# Swapping residues in a minibinder against a MarR family regulator

The target was a MarR family transcriptional regulator from Lactobacillaceae.

Target sequence: MKGRDHLQDALSTKPVGQQLKTLAVLIDKRLKNELKDLNLALTGTQASVLILIFEHPDALMLQKQLEETLQLSHPTTRGIVKRLVANQLIATTPLADDRRQICLSLTAQGQALVATNLPAIKSRIASIEQELLRGFSPTEAVQMRQGLTRMLTNLID

Starting binder: DEELKKLIEKIIAHIEKIFRKLSRKKKRRAEEGDEEGAMQIRFMMMIYQLYYGKLAEKLNSLN

Predicted complex (target, then binder):
Amino acid sequence: MKGRDHLQDALSTKPVGQQLKTLAVLIDKRLKNELKDLNLALTGTQASVLILIFEHPDALMLQKQLEETLQLSHPTTRGIVKRLVANQLIATTPLADDRRQICLSLTAQGQALVATNLPAIKSRIASIEQELLRGFSPTEAVQMRQGLTRMLTNLID
Amino acid sequence: DEELKKLIEKIIAHIEKIFRKLSRKKKRRAEEGDEEGAMQIRFMMMIYQLYYGKLAEKLNSLN
């Protein structure tokens, strides 16, 4: 099979899990490009991390809590955290009572970046959602969301 | 340099203890229906989280 038509045909025969992985890659690529258009050198996952910390100003965010909330592997999370520290957007400290755990904080630069850009980032995410569901009826969209939720529940439990 | 790091770490540890106490207190006030009291505690926690972040940022700059 060759070319784009062969890729689309192959996708229609793949297990649901493989289709979801391919879709996630495409969504991540698109979101990165949308963030670049906002002059943000961030991946979608990096932006999600910053926003999660920003939106919980009454919490000391632990790396483990972030991993659980975003459903990220530990190696992936370590890479994201390392990159955000290098870009001076977050700071890390070991938790005093359990130094195996790491607490994440936004720097002043990280707080300003999120506060300034949050409405635009949310608008771009909403635009991607609308594009994903283009051509779906309201009933089809509900059924799709329910199916995805069930799959998540099956794997999280 | 090393003494400054230790001082900052001690202050951070103290803030963590205060944060845990405030978190429990906030939960109790919300469970008692005292939403105004819980919101006041939430505001104090936000202030402590801000100072925690500034100290963590300073500590990271010293490494």

All structures and binding outcomes here were predicted by computer, and none was measured in an assay.

## 1. R20F and K26R

On the binder's first helix, R20 and K26 formed salt bridges with target D97 and D58, respectively. Here R20F with K26R kept predicted binding about steady, so the starting design remained the incumbent.

F20 traded its bridge for packing against target L60 and L95, while R26 kept its own. Elsewhere, binder M45 lost its packing and Q49 its hydrogen bond. The new hydrophobic contact may have offset the losses.

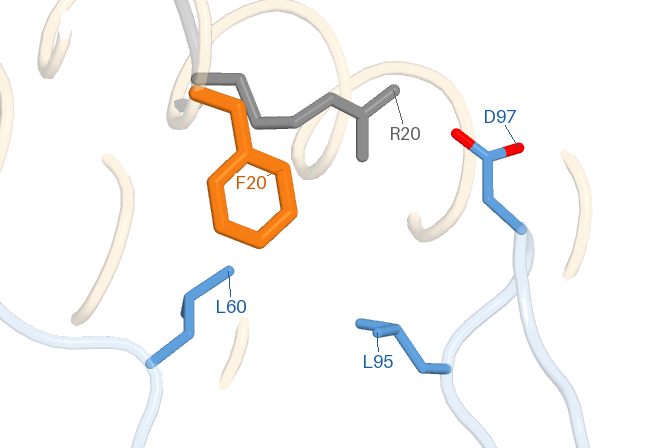
R20F beside target L60, L95 and D97, with the old side chain gray, the new one orange and target residues blue. Here and below, any dashes link polar atoms that lie close in one sampled model; the text follows the consensus of the predictions, so the two can differ.

## 2. E16S and M46Y

Binder E16 lay against target L95 and A96, hydrogen bonding to the A96 backbone, while M46 on the second helix covered target P57 and D58. In our computational screen, E16S with M46Y was predicted to weaken binding sharply.

The binder could not be placed reliably. Serine may have been too short, or tyrosine too bulky.

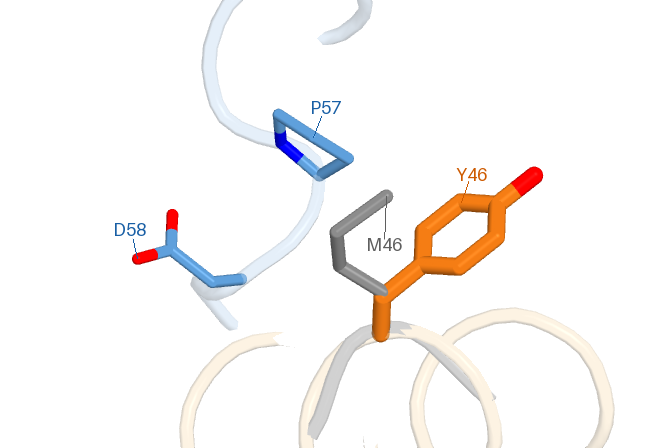
M46Y near target P57 and D58, with the variant laid onto the earlier pose.

## 3. Q49W

Binder Q49, on the second helix, touched target P57 and hydrogen bonded to the backbone of target A59. Introducing Q49W greatly decreased predicted affinity.

No dependable arrangement emerged, suggesting that tryptophan's large, rigid rings did not fit beside this target loop.

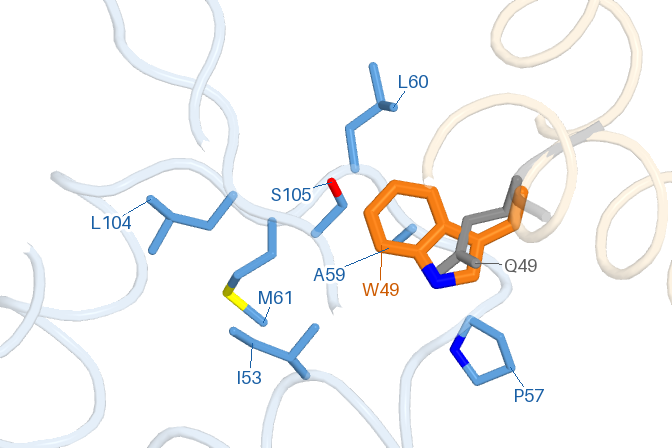
Q49W among target residues including P57, A59 and L60.

## 4. M45K and Q49L

Binder M45 rested on target D58, one helical turn from Q49 and its contacts with target P57 and A59. In the M45K and Q49L variant, modelled binding was weaker than in the incumbent.

K45 hydrogen bonded to the target's D58 backbone, and L49 packed against target D58, A59 and L60. However, leucine could not keep glutamine's hydrogen bond, and binder K26 lost its salt bridge. Those losses may have outweighed the gains.

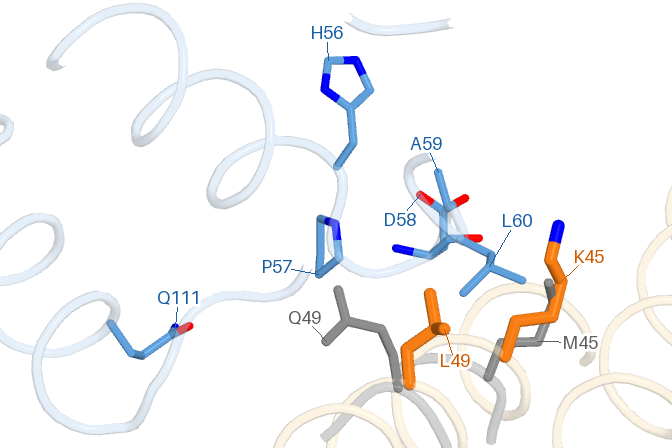
Q49L and M45K near target P57, D58, A59 and L60.

## 5. M45R and A56S

On the second helix, M45 contacted target D58, while A56 only grazed target A91, T93 and S105. Here M45R with A56S lowered predicted binding steeply.

The complex was too uncertain to explain why, though arginine might have crowded the binder's positive side chains already around target D58.

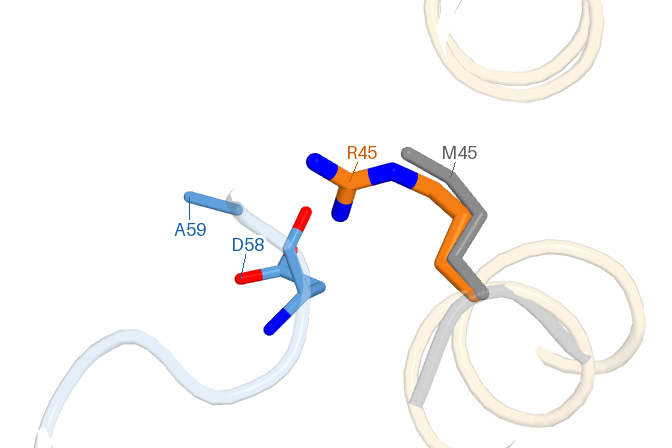
M45R near target D58 and A59, with the variant laid onto the earlier pose.

## 6. L59F

Near the end of the second helix, binder L59 just brushed target T93. In our screen, L59F was predicted to weaken binding.

F59 settled against target T93 and P94, and binder E9 gained a salt bridge to target R99. These added contacts did not explain the decline.

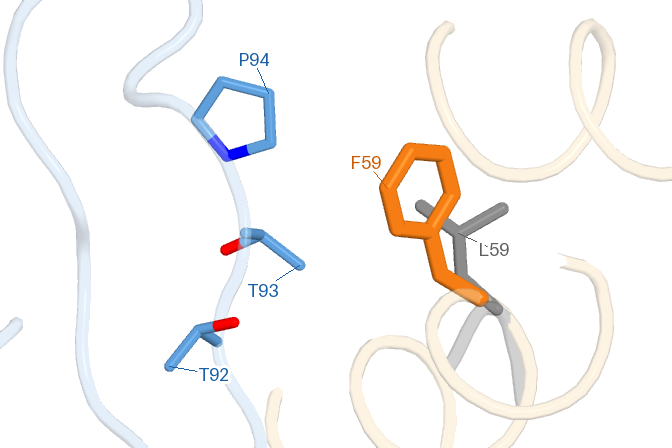
L59F beside target T92, T93 and P94.

## 7. E16S and R42H

Binder E16 contacted target L95 and A96, and R42 on the second helix formed a salt bridge with target D58. Introducing E16S and R42H greatly decreased predicted affinity.

The binder adopted a different pose. S16 still hydrogen bonded to target A96 but lost its packing, while H42 touched target L60 and bonded to the D58 backbone. Histidine is short and mostly neutral, so the missing salt bridge was a plausible cause, as was serine's reduced contact.

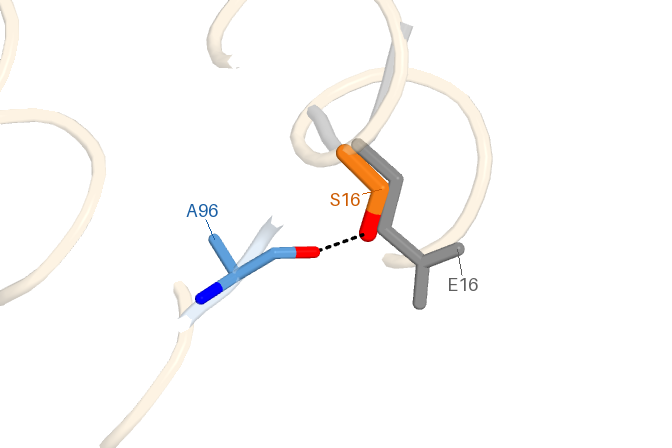
E16S near target A96, with the old binder laid onto the new pose.

## 8. F19H and N60Q

On the first helix, F19 leaned on target D58, A59 and L60. On the second, N60 touched target A91 and hydrogen bonded to the T92 backbone. In the F19H and N60Q variant, predicted binding was stronger than in the incumbent, and both swaps were carried forward.

H19 stayed against target A59 and L60 and hydrogen bonded to the D58 backbone. The longer Q60 kept asparagine's contacts and also reached the backbone of target I90. Satisfying exposed backbone groups probably helped, although neither swap was tested alone.

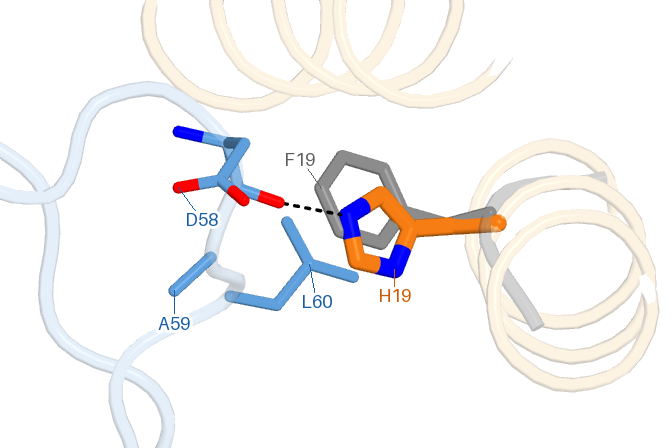
F19H beside target D58, A59 and L60.

## 9. Q49L and Q60N

Binder Q49 now lay against target P57 and L60 without its earlier hydrogen bond, while Q60 spanned target I90 to T92. Here Q49L with Q60N lowered predicted binding.

L49 contacted target D58, A59 and L60, and N60 no longer reached target I90. That fitted a benefit from glutamine's length, but leucine, also present in the weaker variant 4, could have been responsible.

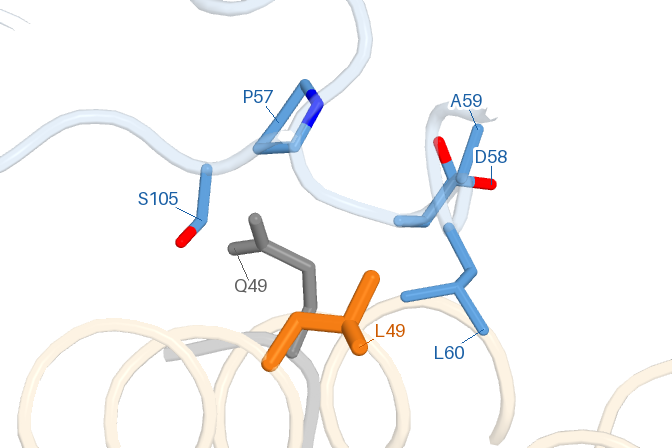
Q49L near target P57, D58, A59 and L60.

## 10. E16W and R42H

Binder E16 still sat on target L95 and A96, and R42 paired with target D58. In our screen, E16W with R42H was predicted to weaken binding severely.

No trustworthy pose was found. Both variants containing R42H had fared very poorly, pointing toward the salt bridge, but both had also replaced E16.

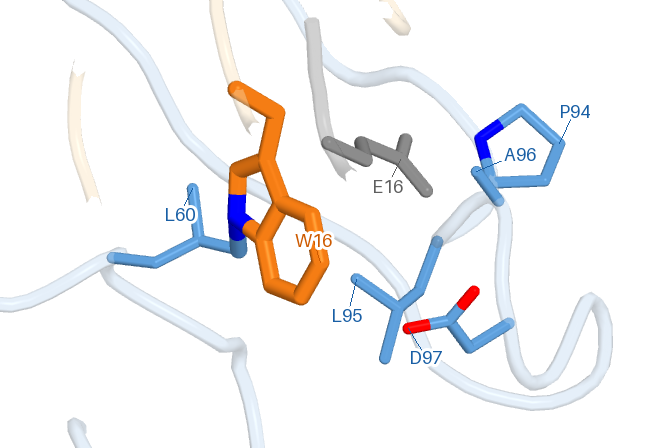
E16W among target residues including L95, A96 and D97.

## 11. R20E and Y52E

Binder R20 paired with target D97, while Y52 on the second helix covered target L60, T93 and C103. Introducing R20E and Y52E sharply decreased computed affinity.

The binder's placement was unresolved. E20 may have repelled target D97, and E52 would have put a charge on a largely hydrophobic patch.

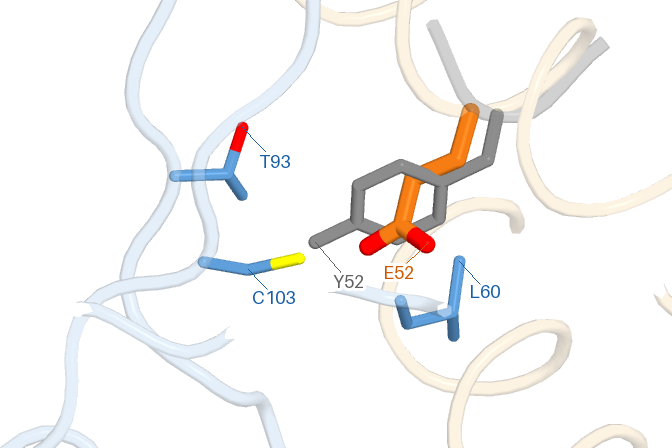
Y52E near target L60, T93 and C103, with the variant laid onto the earlier pose.

## 12. G53A

Binder G53, within the second helix, made only glancing contact with target S105. In the G53A variant, modelled binding was stronger than in the incumbent, and the swap was kept.

A53 only skimmed target S105 and L106, so contacts explained little. Alanine favors helices much more than glycine does and may have steadied this stretch.

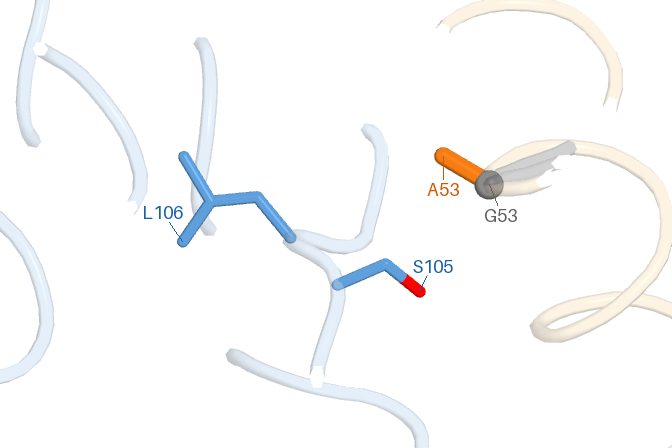
G53A beside target S105 and L106.

## 13. Q49K

Binder Q49 rested against target P57 and L60. Here Q49K lowered predicted binding.

K49 packed against target P57, A59 and L60 and hydrogen bonded to the backbones of target H56 and A59. The contacts gave no clear reason for the drop, though partly burying a charge may have carried a cost.

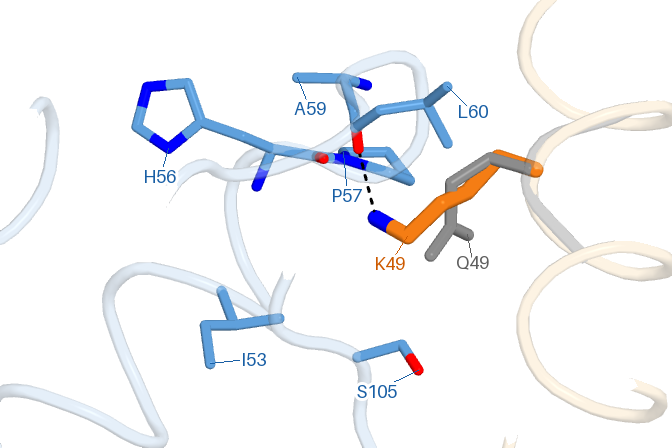
Q49K near target H56, P57, A59 and L60.

## 14. Y52H

Binder Y52 lay across target L60 and C103. In our screen, Y52H was predicted to weaken binding greatly.

H52 kept those contacts and hydrogen bonded to target S105, but binder I12 lost touch with target T93. The smaller, more polar ring probably covered the hydrophobic patch less well.

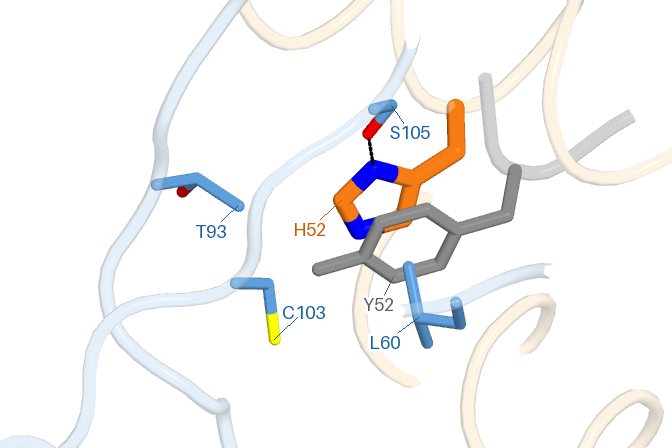
Y52H beside target L60, T93, C103 and S105.

## 15. I47G and Q49K

On the second helix, I47 had no lasting target contact, while Q49 touched target P57 and L60. Introducing I47G and Q49K steeply decreased predicted affinity.

No convincing complex formed in the model. The drop exceeded that of Q49K alone, suggesting that glycine loosened the helix or removed packing within the binder.

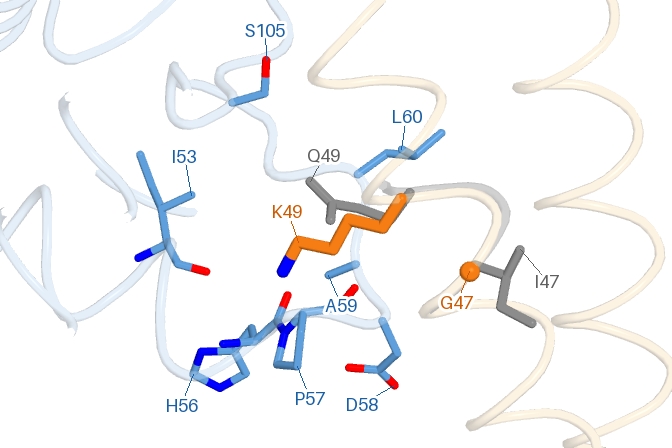
Q49K and I47G with target residues including H56, P57 and L60, with the variant laid onto the earlier pose.

## 16. F43K

Binder F43, also on the second helix, did not consistently touch the target. In the F43K variant, predicted binding was about as strong as in the incumbent, and the swap was not kept.

K43 made no persistent contact either, which probably explained the tolerance.

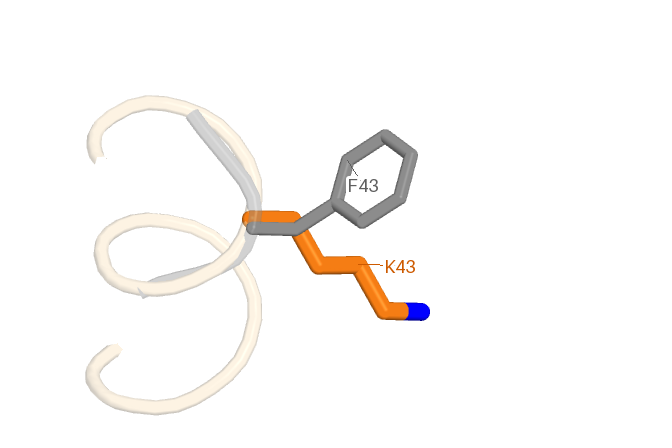
F43K, with no target residue close enough to be drawn.

## 17. F43K and Q49K

Binder F43 had no regular target partner, while Q49 met target P57 and L60. Here F43K with Q49K kept predicted binding roughly steady, and the incumbent stayed.

K43 remained unengaged. K49 again bonded to the backbones of target H56 and A59 and packed against P57 and A59, though not L60. The contacts did not explain why the pair fared better than Q49K alone, and any cost of lysine apparently depended on context.

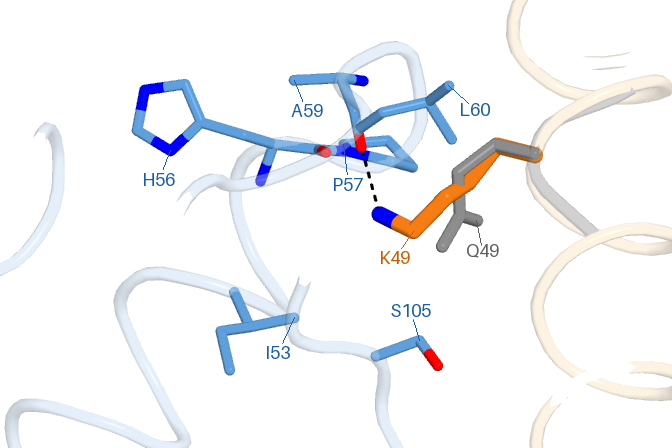
Q49K among target residues including H56, P57 and A59.

## What the target wants from a binder

The best design carried F19H, G53A and N60Q. It had a confidently modelled interface and was predicted to bind better than the start.

Final binder: DEELKKLIEKIIAHIEKIHRKLSRKKKRRAEEGDEEGAMQIRFMMMIYQLYYAKLAEKLQSLN

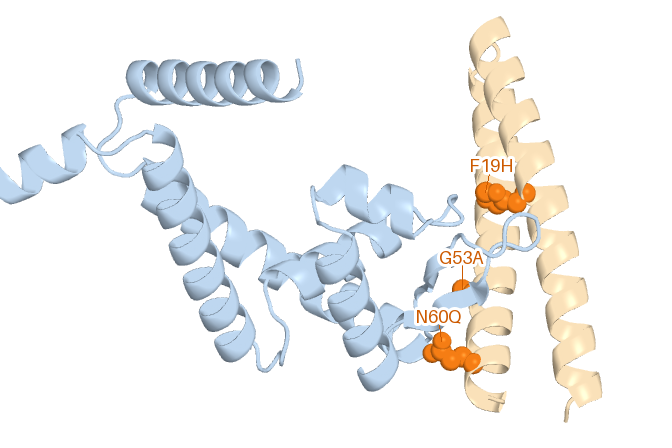
The final complex, with the target pale blue, the binder pale orange and side chains that differ from the start as orange spheres.

Around the target loop from P57 to L60, the predictions favored a mix of charge and packing. Binder K26 and R42 offered positive charges to target D58, M45 and M46 supplied flexible hydrophobic contact, and H19 provided a ring able to hydrogen bond. No variant replacing binder Q49 improved on glutamine.

Along the target's strands, the predictions favored a large aromatic at binder position 52, over target L60 and C103, with helix-friendly alanine at 53. Binder Q60, which arrived together with H19, reached the backbone of target I90 and T92. Binder E16 and E57 likewise bonded to the backbone at target A96 and A108. Binder position 20 accepted arginine or, alongside K26R, phenylalanine.

Among binder swaps, the predictions argued most clearly against tryptophan at 49, histidine at 52 and, less severely, phenylalanine at 59. Glycine at 47, glutamate at 20 and 52, and replacing E16 and R42 were also disfavored, though only in paired swaps. Extra contacts alone were no guarantee of better predicted binding.